# Mutating a minibinder against S-adenosylmethionine tRNA ribosyltransferase

Our starting design is a 66-residue minibinder that lays two helices against its target, S-adenosylmethionine tRNA ribosyltransferase from Alphaproteobacteria.

Target sequence: MNERETDLEAAMLRLAAERGAGKTICPSEAARAVGGDHPDGWGPLMQPARRIAVRLMKEGRLVITRKGRPVDPDDFRGVYRLSLPGAPE

Starting design: SELRREIDSLEDMMDVVMERLDYVYEHGDGAERTAWLQILSRLFDAHNARIKELEDAEAAERAAAQ

Predicted structure:
Amino acid sequence: MNERETDLEAAMLRLAAERGAGKTICPSEAARAVGGDHPDGWGPLMQPARRIAVRLMKEGRLVITRKGRPVDPDDFRGVYRLSLPGAPE
Amino acid sequence: SELRREIDSLEDMMDVVMERLDYVYEHGDGAERTAWLQILSRLFDAHNARIKELEDAEAAERAAAQ
Repeated sequence: MNERETDLEAAMLRLAAERGAGKTICPSEAARAVGGDHPDGWGPLMQPARRIAVRLMKEGRLVITRKGRPVDPDDFRGVYRLSLPGAPE
Repeated sequence: SELRREIDSLEDMMDVVMERLDYVYEHGDGAERTAWLQILSRLFDAHNARIKELEDAEAAERAAAQ
């Protein structure tokens, strides 16, 4: 994992924690934190962010949700959000 | 509610735009990619704001019901 992806992972974890338990963030927030606010800067980081999110979910460190429900990290498409693990329903 | 309905509409549009962007990314047209990223950026902003509004309102209701 290169330096930008290390920064991206750290931003994802930090922003999810800052948002708080039971709440979510958009992965573009982490991408913007690393690549800047211009879409040409953060847009290319969205694919690495998805890959990192999948790994972190399998490690139990983040949860990927769509429409308020955890996804199958090996089989999901479309818009998703990130949250801290372990919030009981 | 109207907020939830707006969120659902935004998510449908975002799914379409993201699929189109995957196609454009694979074919490498930089100008078209930038244009679709700008559209997606606005959708991300609107969606993120609406989701946070919904989540914060639900958290406040939960706290008030205690």

The binder's first helix meets the target loops carrying Arg66, Lys67 and Val79. Its second runs from target Pro39 and Asp40, past Trp42 and Glu29, to a basic patch at target Arg19 and Lys23. Every structure and outcome here comes from computation, with nothing measured in an assay.

Each step mutates the current lead, meaning the best design so far.

## Step 1: D12V+N48L+D56N

Problem: Binder Asp12 grazes target Lys67. Binder Asn48 rests on target Cys26 and hydrogen-bonds to Glu29 and Arg81, while binder Asp56 forms salt bridges with target Arg19 and Lys23. Is predicted binding better with D12V+N48L+D56N?

Solution: No, far worse. No reliable pose emerges, so there are no new contacts to inspect. Removing two negative charges and a hydrogen-bonding amide together may leave too little to position the binder.

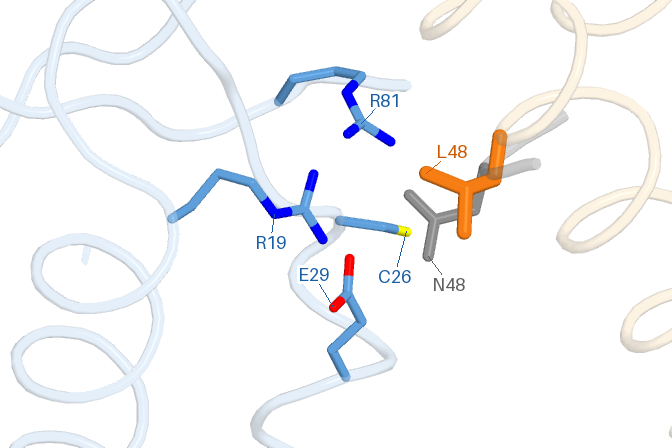
N48L beside target Arg19, Cys26, Glu29 and Arg81, with the old side chain gray, the new one orange and target residues blue. Here and below, any dashes link polar atoms that lie close in one sampled model; only those that persist from model to model count as bonds in the text.

## Step 2: N48G+K52R+E55N

Problem: Binder Asn48 links target Glu29 and Arg81, and binder Lys52 pairs with that same glutamate. Binder Glu55 forms a salt bridge with target Arg19 and hydrogen-bonds to Thr24. Does N48G+K52R+E55N improve predicted binding?

Solution: No, it makes it worse. None of the replacements holds a steady contact, and binder Asp56 loses its salt bridges, although binder Asp12 gains one with target Lys67. This end of the second helix appears to lose its anchorage.

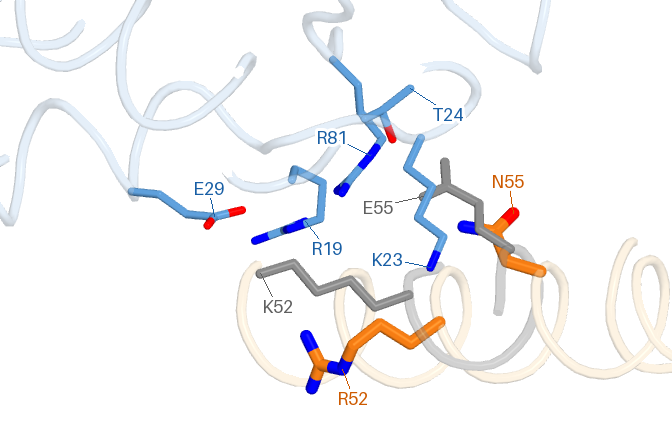
E55N and K52R beside target Arg19, Lys23, Thr24 and Glu29.

## Step 3: A46L

Problem: Consider A46L, at a second-helix alanine with no lasting target contact. Does it raise, lower, or preserve predicted binding?

Solution: It preserves it. Binder Asp12 picks up a salt bridge with target Lys67, but the leucine finds no partner, so its extra hydrophobic surface probably goes unused.

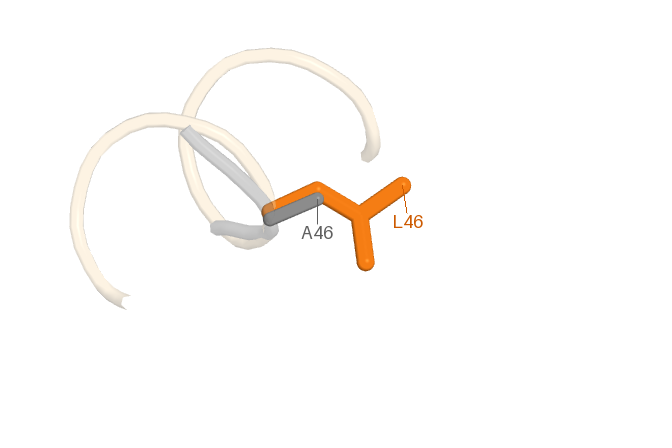
A46L, with no target residue near enough to draw.

## Step 4: N48L+K52Q

Problem: Binder Asn48 and Lys52, about a helical turn apart, both make polar contacts with target Glu29. Is the N48L+K52Q variant expected to bind worse?

Solution: Yes, worse, and the starting design remains the current lead. Binder Leu48 lies against target Glu29, and binder Gln52 against target Arg19. The likely cost is leaving target Glu29 and Arg81 without these polar partners, though we cannot divide the blame between the mutations.

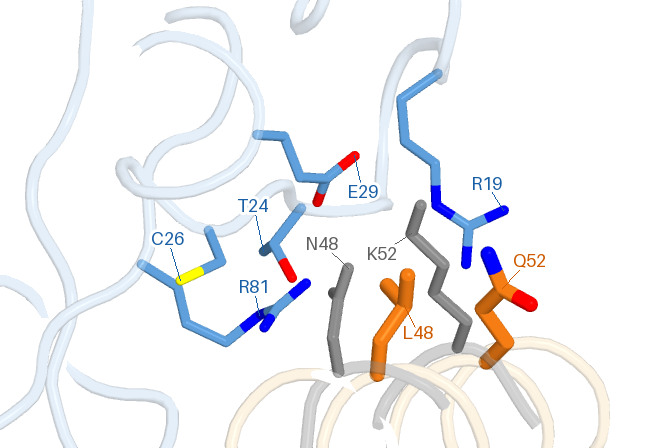
N48L and K52Q beside target Arg19, Cys26, Glu29 and Arg81.

## Step 5: R4Q+E6Q+D45Q

Problem: Binder Arg4 and Glu6, early in the first helix, make no steady target contact. Binder Asp45, in the second, forms a salt bridge with target Arg32. Would R4Q+E6Q+D45Q be preferred over the current lead?

Solution: Yes, it is predicted to bind better, and we carry all three mutations forward. Binder Gln45 rests against target Arg32, while binder Gln4 and Gln6 stay off the interface. That salt bridge seems dispensable, but the contacts do not reveal which mutation helps.

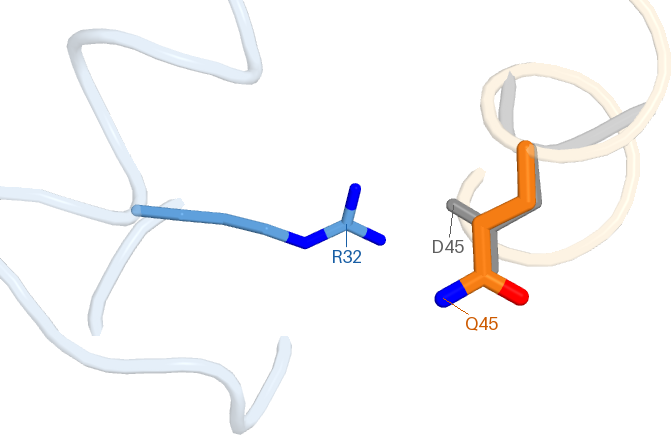
D45Q beside target Arg32.

## Step 6: D15L

Problem: Binder Asp15, in the first helix, pairs with target Arg66 and hydrogen-bonds to the backbone of target Val79. Is predicted binding preserved, improved, or reduced following D15L?

Solution: Preserved, and the current lead stays. Binder Leu15 settles against target Gly78 and Val79, while binder Met18 and Leu37 lose some packing. The new nonpolar contact may roughly repay the lost polar bonds.

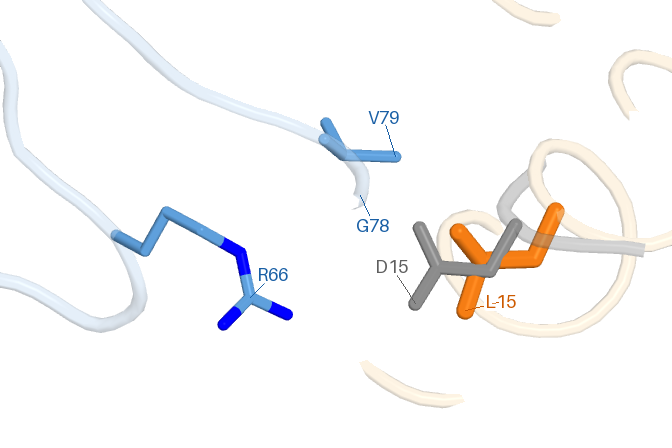
D15L beside target Arg66, Gly78 and Val79.

## Step 7: Y25W

Problem: Binder Tyr25, late in the first helix, only brushes target Gly43. Is the binder predicted to bind better with Y25W?

Solution: Yes, better, so Y25W joins the current lead. The tryptophan reaches target Pro44, although binder Asn48 loses touch with target Cys26. Aromatic rings sit well against proline, and the larger indole plausibly closes a gap in this design.

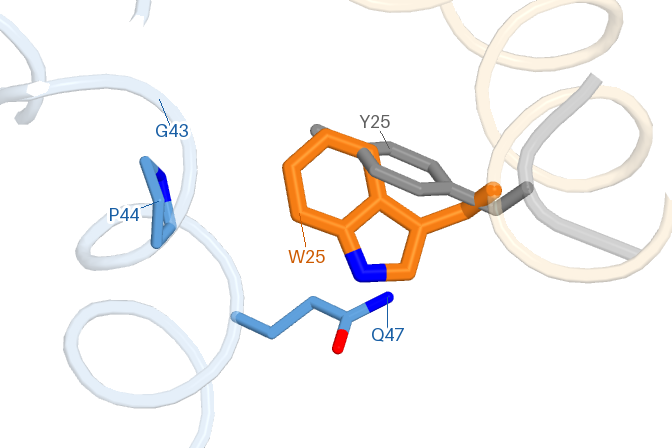
Y25W beside target Gly43, Pro44 and Gln47.

## Step 8: L43I+H47L

Problem: In the second helix, binder Leu43 has no steady target contact, and binder His47 just skims target Val79 and Arg81. Does L43I+H47L improve predicted binding?

Solution: Yes, greatly, and both mutations are carried forward. Neither new side chain holds on to the target. Elsewhere, binder Asp8 now touches target Lys67, and binder Glu11 exchanges its salt bridge with that lysine for packing and a backbone hydrogen bond. Perhaps the helices settle together differently, but the contacts alone do not explain so large a gain.

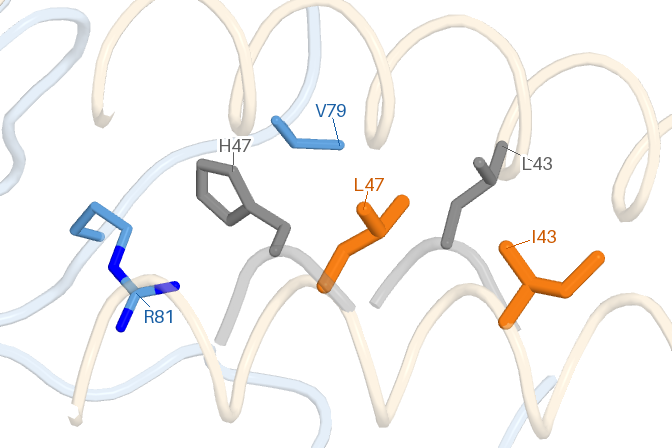
H47L and L43I with target Val79 and Arg81.

## Step 9: E11R+L37V+N48H

Problem: Binder Glu11 lies against target Lys67 and Arg81, binder Leu37 touches target Pro39, and binder Asn48 bonds to target Glu29 and Arg81. Does E11R+L37V+N48H raise, lower, or preserve predicted binding?

Solution: It lowers it sharply, and the binder cannot be placed with confidence. An arginine facing positive target residues may be repelled, though the shorter valine or bulkier histidine could also contribute.

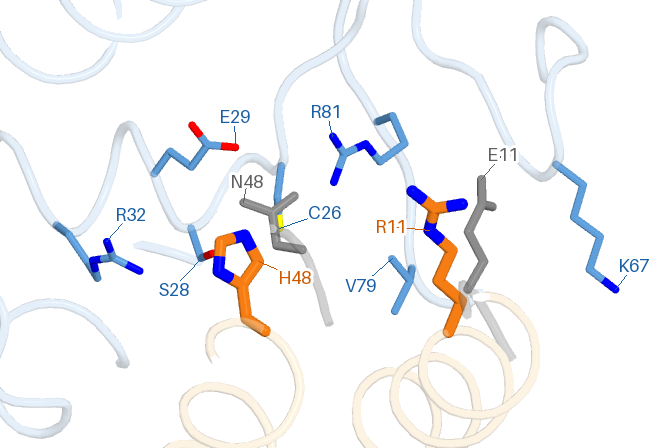
E11R and N48H beside target Glu29, Lys67, Val79 and Arg81.

## Step 10: N48S+E55D

Problem: Binder Asn48 spans target Glu29 and Arg81, while binder Glu55 reaches target Arg19, Lys23 and Thr24. Is the N48S+E55D variant expected to bind worse?

Solution: Yes, far worse, with no dependable pose. Serine is still polar and aspartate still acidic, but both are shorter than the residues they replace. Hydrogen bonds demand close spacing, so reach probably matters at one or both positions.

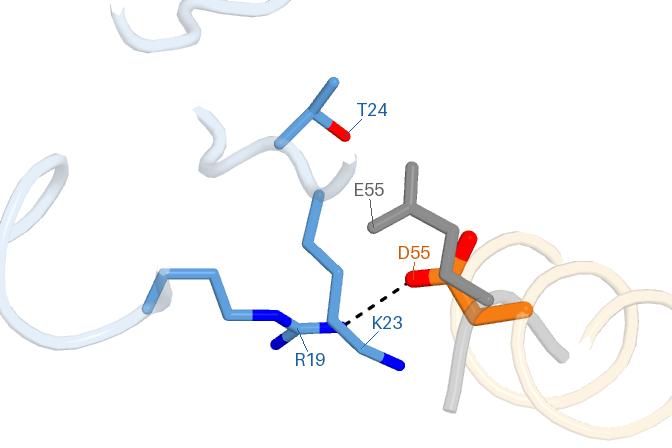
E55D beside target Arg19, Lys23 and Thr24.

## Step 11: E11D+R33I

Problem: Binder Glu11 hydrogen-bonds to the backbone of target Lys67. Binder Arg33, early in the second helix, now pairs with target Asp40. Would E11D+R33I be preferred over the current lead?

Solution: No, the current lead is predicted to bind far better. Binder Asp11 touches target Lys67 without the hydrogen bond, binder Ile33 has no steady partner, and binder Trp25 loses the hydrogen bonds it has acquired to target Pro39 and Asp40. Loosening two separate patches likely explains the drop.

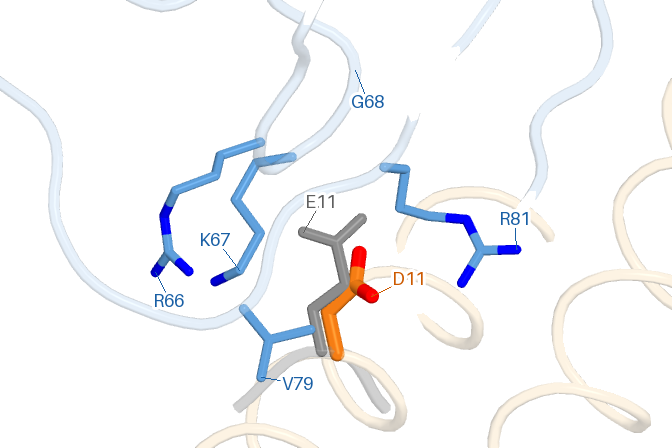
E11D beside target Arg66, Lys67, Val79 and Arg81.

## Step 12: E11D+D15M+R33H

Problem: Binder Glu11, Asp15 and Arg33 make polar contacts with target Lys67, Arg66 and Asp40, respectively. Is predicted binding preserved, improved, or reduced following E11D+D15M+R33H?

Solution: Greatly reduced. Binder Asp11 and His33 scarcely reach the old partners, and binder Met15 rests on target Val79. Since leucine is tolerated at position 15 in step 6, suspicion falls more on positions 11 and 33, though neither is isolated.

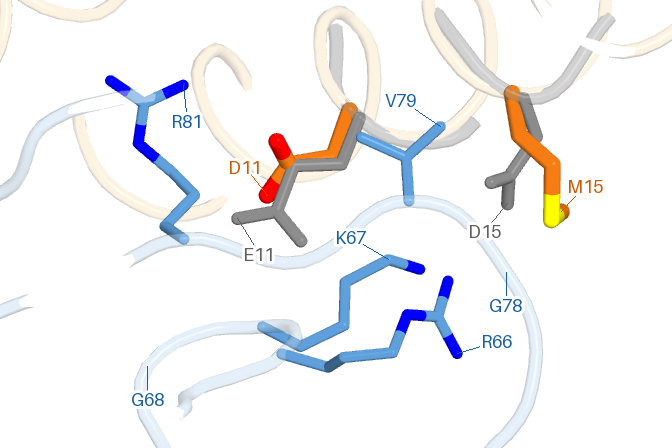
E11D and D15M beside target Arg66, Lys67, Val79 and Arg81.

## Step 13: W25Y

Problem: Binder Trp25 now lies against target Pro39, Trp42 and Gly43, hydrogen-bonding to target Asp40 and the Pro39 backbone. Is predicted binding better with W25Y?

Solution: No, about the same, so tryptophan stays. Tyrosine keeps the backbone bond and the packing with target Pro39 and Gly43. Tryptophan's advantage in step 7 apparently depends on context, since with L43I+H47L present either ring reaches the target.

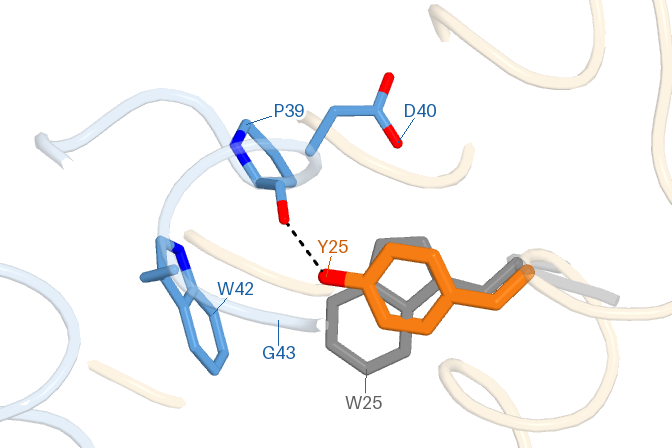
W25Y beside target Pro39, Asp40, Trp42 and Gly43.

## Step 14: D8Y+D15S

Problem: In the first helix, binder Asp8 touches target Lys67, and binder Asp15 pairs with target Arg66. Does D8Y+D15S raise, lower, or preserve predicted binding?

Solution: It lowers it steeply. Binder Tyr8 and Ser15 hydrogen-bond to the target backbone at Lys67 and Val79, respectively, but the salt bridge is gone and binder Glu11, Met18 and Trp25 lose contacts. Serine may lack leucine's compensating bulk, or removing two acids beside a basic loop may be too much.

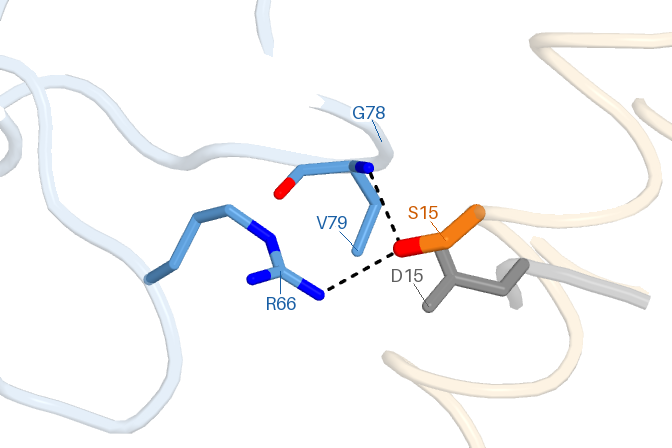
D15S beside target Arg66, Gly78 and Val79.

## Step 15: E55K+A59L

Problem: Binder Glu55 engages target Arg19, Lys23 and Thr24. A turn further along, binder Ala59 grazes that lysine. Is the E55K+A59L variant expected to bind worse?

Solution: Yes, far worse, and no trustworthy pose is found. Placing a positive charge in a basic patch is the likeliest cause, although the larger leucine might also crowd it.

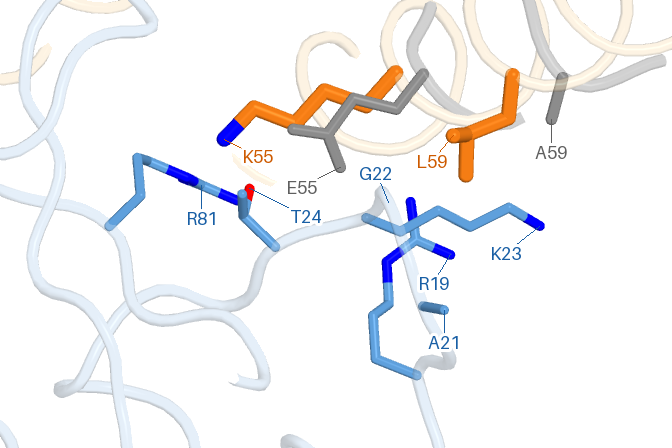
E55K and A59L, laid onto the earlier design's pose, beside target Arg19, Lys23 and Thr24.

## Step 16: W25R+K52Q

Problem: Binder Trp25 covers the patch around target Pro39. Binder Lys52 pairs with target Glu29 but also sits near positively charged target Arg19. Would W25R+K52Q be preferred over the current lead?

Solution: No, neither is predicted to bind better, and the current lead stays. Binder Arg25 touches target Asp40, Gly43 and Pro44, while binder Gln52 hydrogen-bonds to target Glu29 and the Thr24 backbone. These bonds and reduced repulsion may offset the lost salt bridge. This hints that N48L is the costlier mutation in step 4, albeit in a different background.

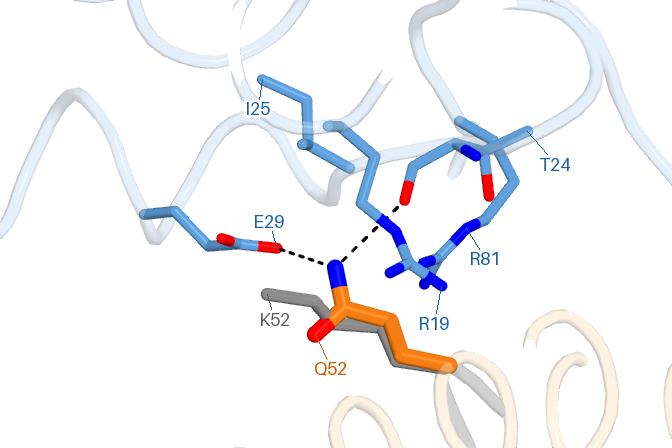
K52Q beside target Arg19, Thr24 and Glu29.

## Step 17: M14Q+E55Q

Problem: Binder Met14, in the first helix, rests on target Val79, and binder Glu55 bonds to target Arg19 and Thr24. Is predicted binding preserved, improved, or reduced following M14Q+E55Q?

Solution: Preserved, leaving the current lead unchanged. Binder Gln14 still touches target Val79, and binder Gln55 hydrogen-bonds to target Arg19 and Thr24. Glutamine matches glutamate's length, suggesting that reach and hydrogen bonding matter more here than negative charge.

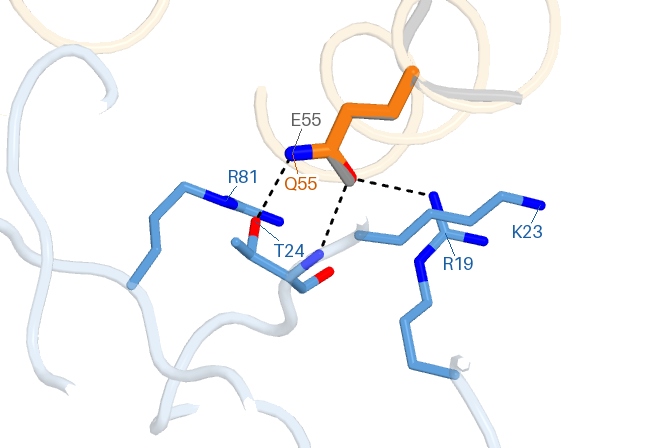
E55Q beside target Arg19, Lys23 and Thr24.

## The final design

The best design comes from step 8 and carries R4Q+E6Q+Y25W+L43I+D45Q+H47L. It is predicted to bind far better than the start, with a confidently modelled interface.

Final sequence: SELQRQIDSLEDMMDVVMERLDYVWEHGDGAERTAWLQILSRIFQALNARIKELEDAEAAERAAAQ

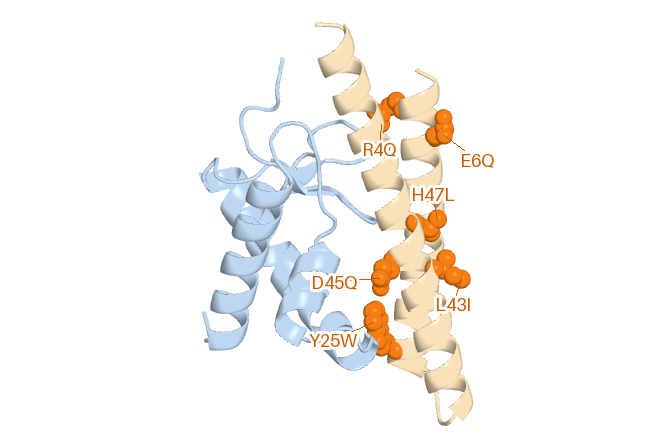
The final complex, with the target pale blue, the binder pale orange and side chains that differ from the start as orange spheres.

## What this target wants

The predictions favor polar side chains with the reach to meet the target's charged patches. On the binder's second helix, that means Asn48 between target Glu29 and Arg81, and glutamate or glutamine at position 55 against target Arg19 and Thr24, with binder Asp56 alongside. Designs keeping binder Glu11 at target Lys67 and binder Arg33 at target Asp40 also fare better. All these preferences are inferred from combined mutations.

Between the polar patches, binder Met18, Leu21, Leu37 and Phe44 supply hydrophobic cover for target Cys26, Pro39, Trp42 and Val79. The predictions also favor binder Ile43 with Leu47, despite their lack of steady target contact, and glutamines at 4, 6 and 45 as a group.

There is room for aspartate or leucine at binder position 15, tryptophan, tyrosine or arginine at 25 in the final background, and lysine or glutamine at 52. The predictions argue against combinations that shorten binder residues 11, 48 or 55, put positive charge at 11 or 55, or strip several polar partners from the target at once.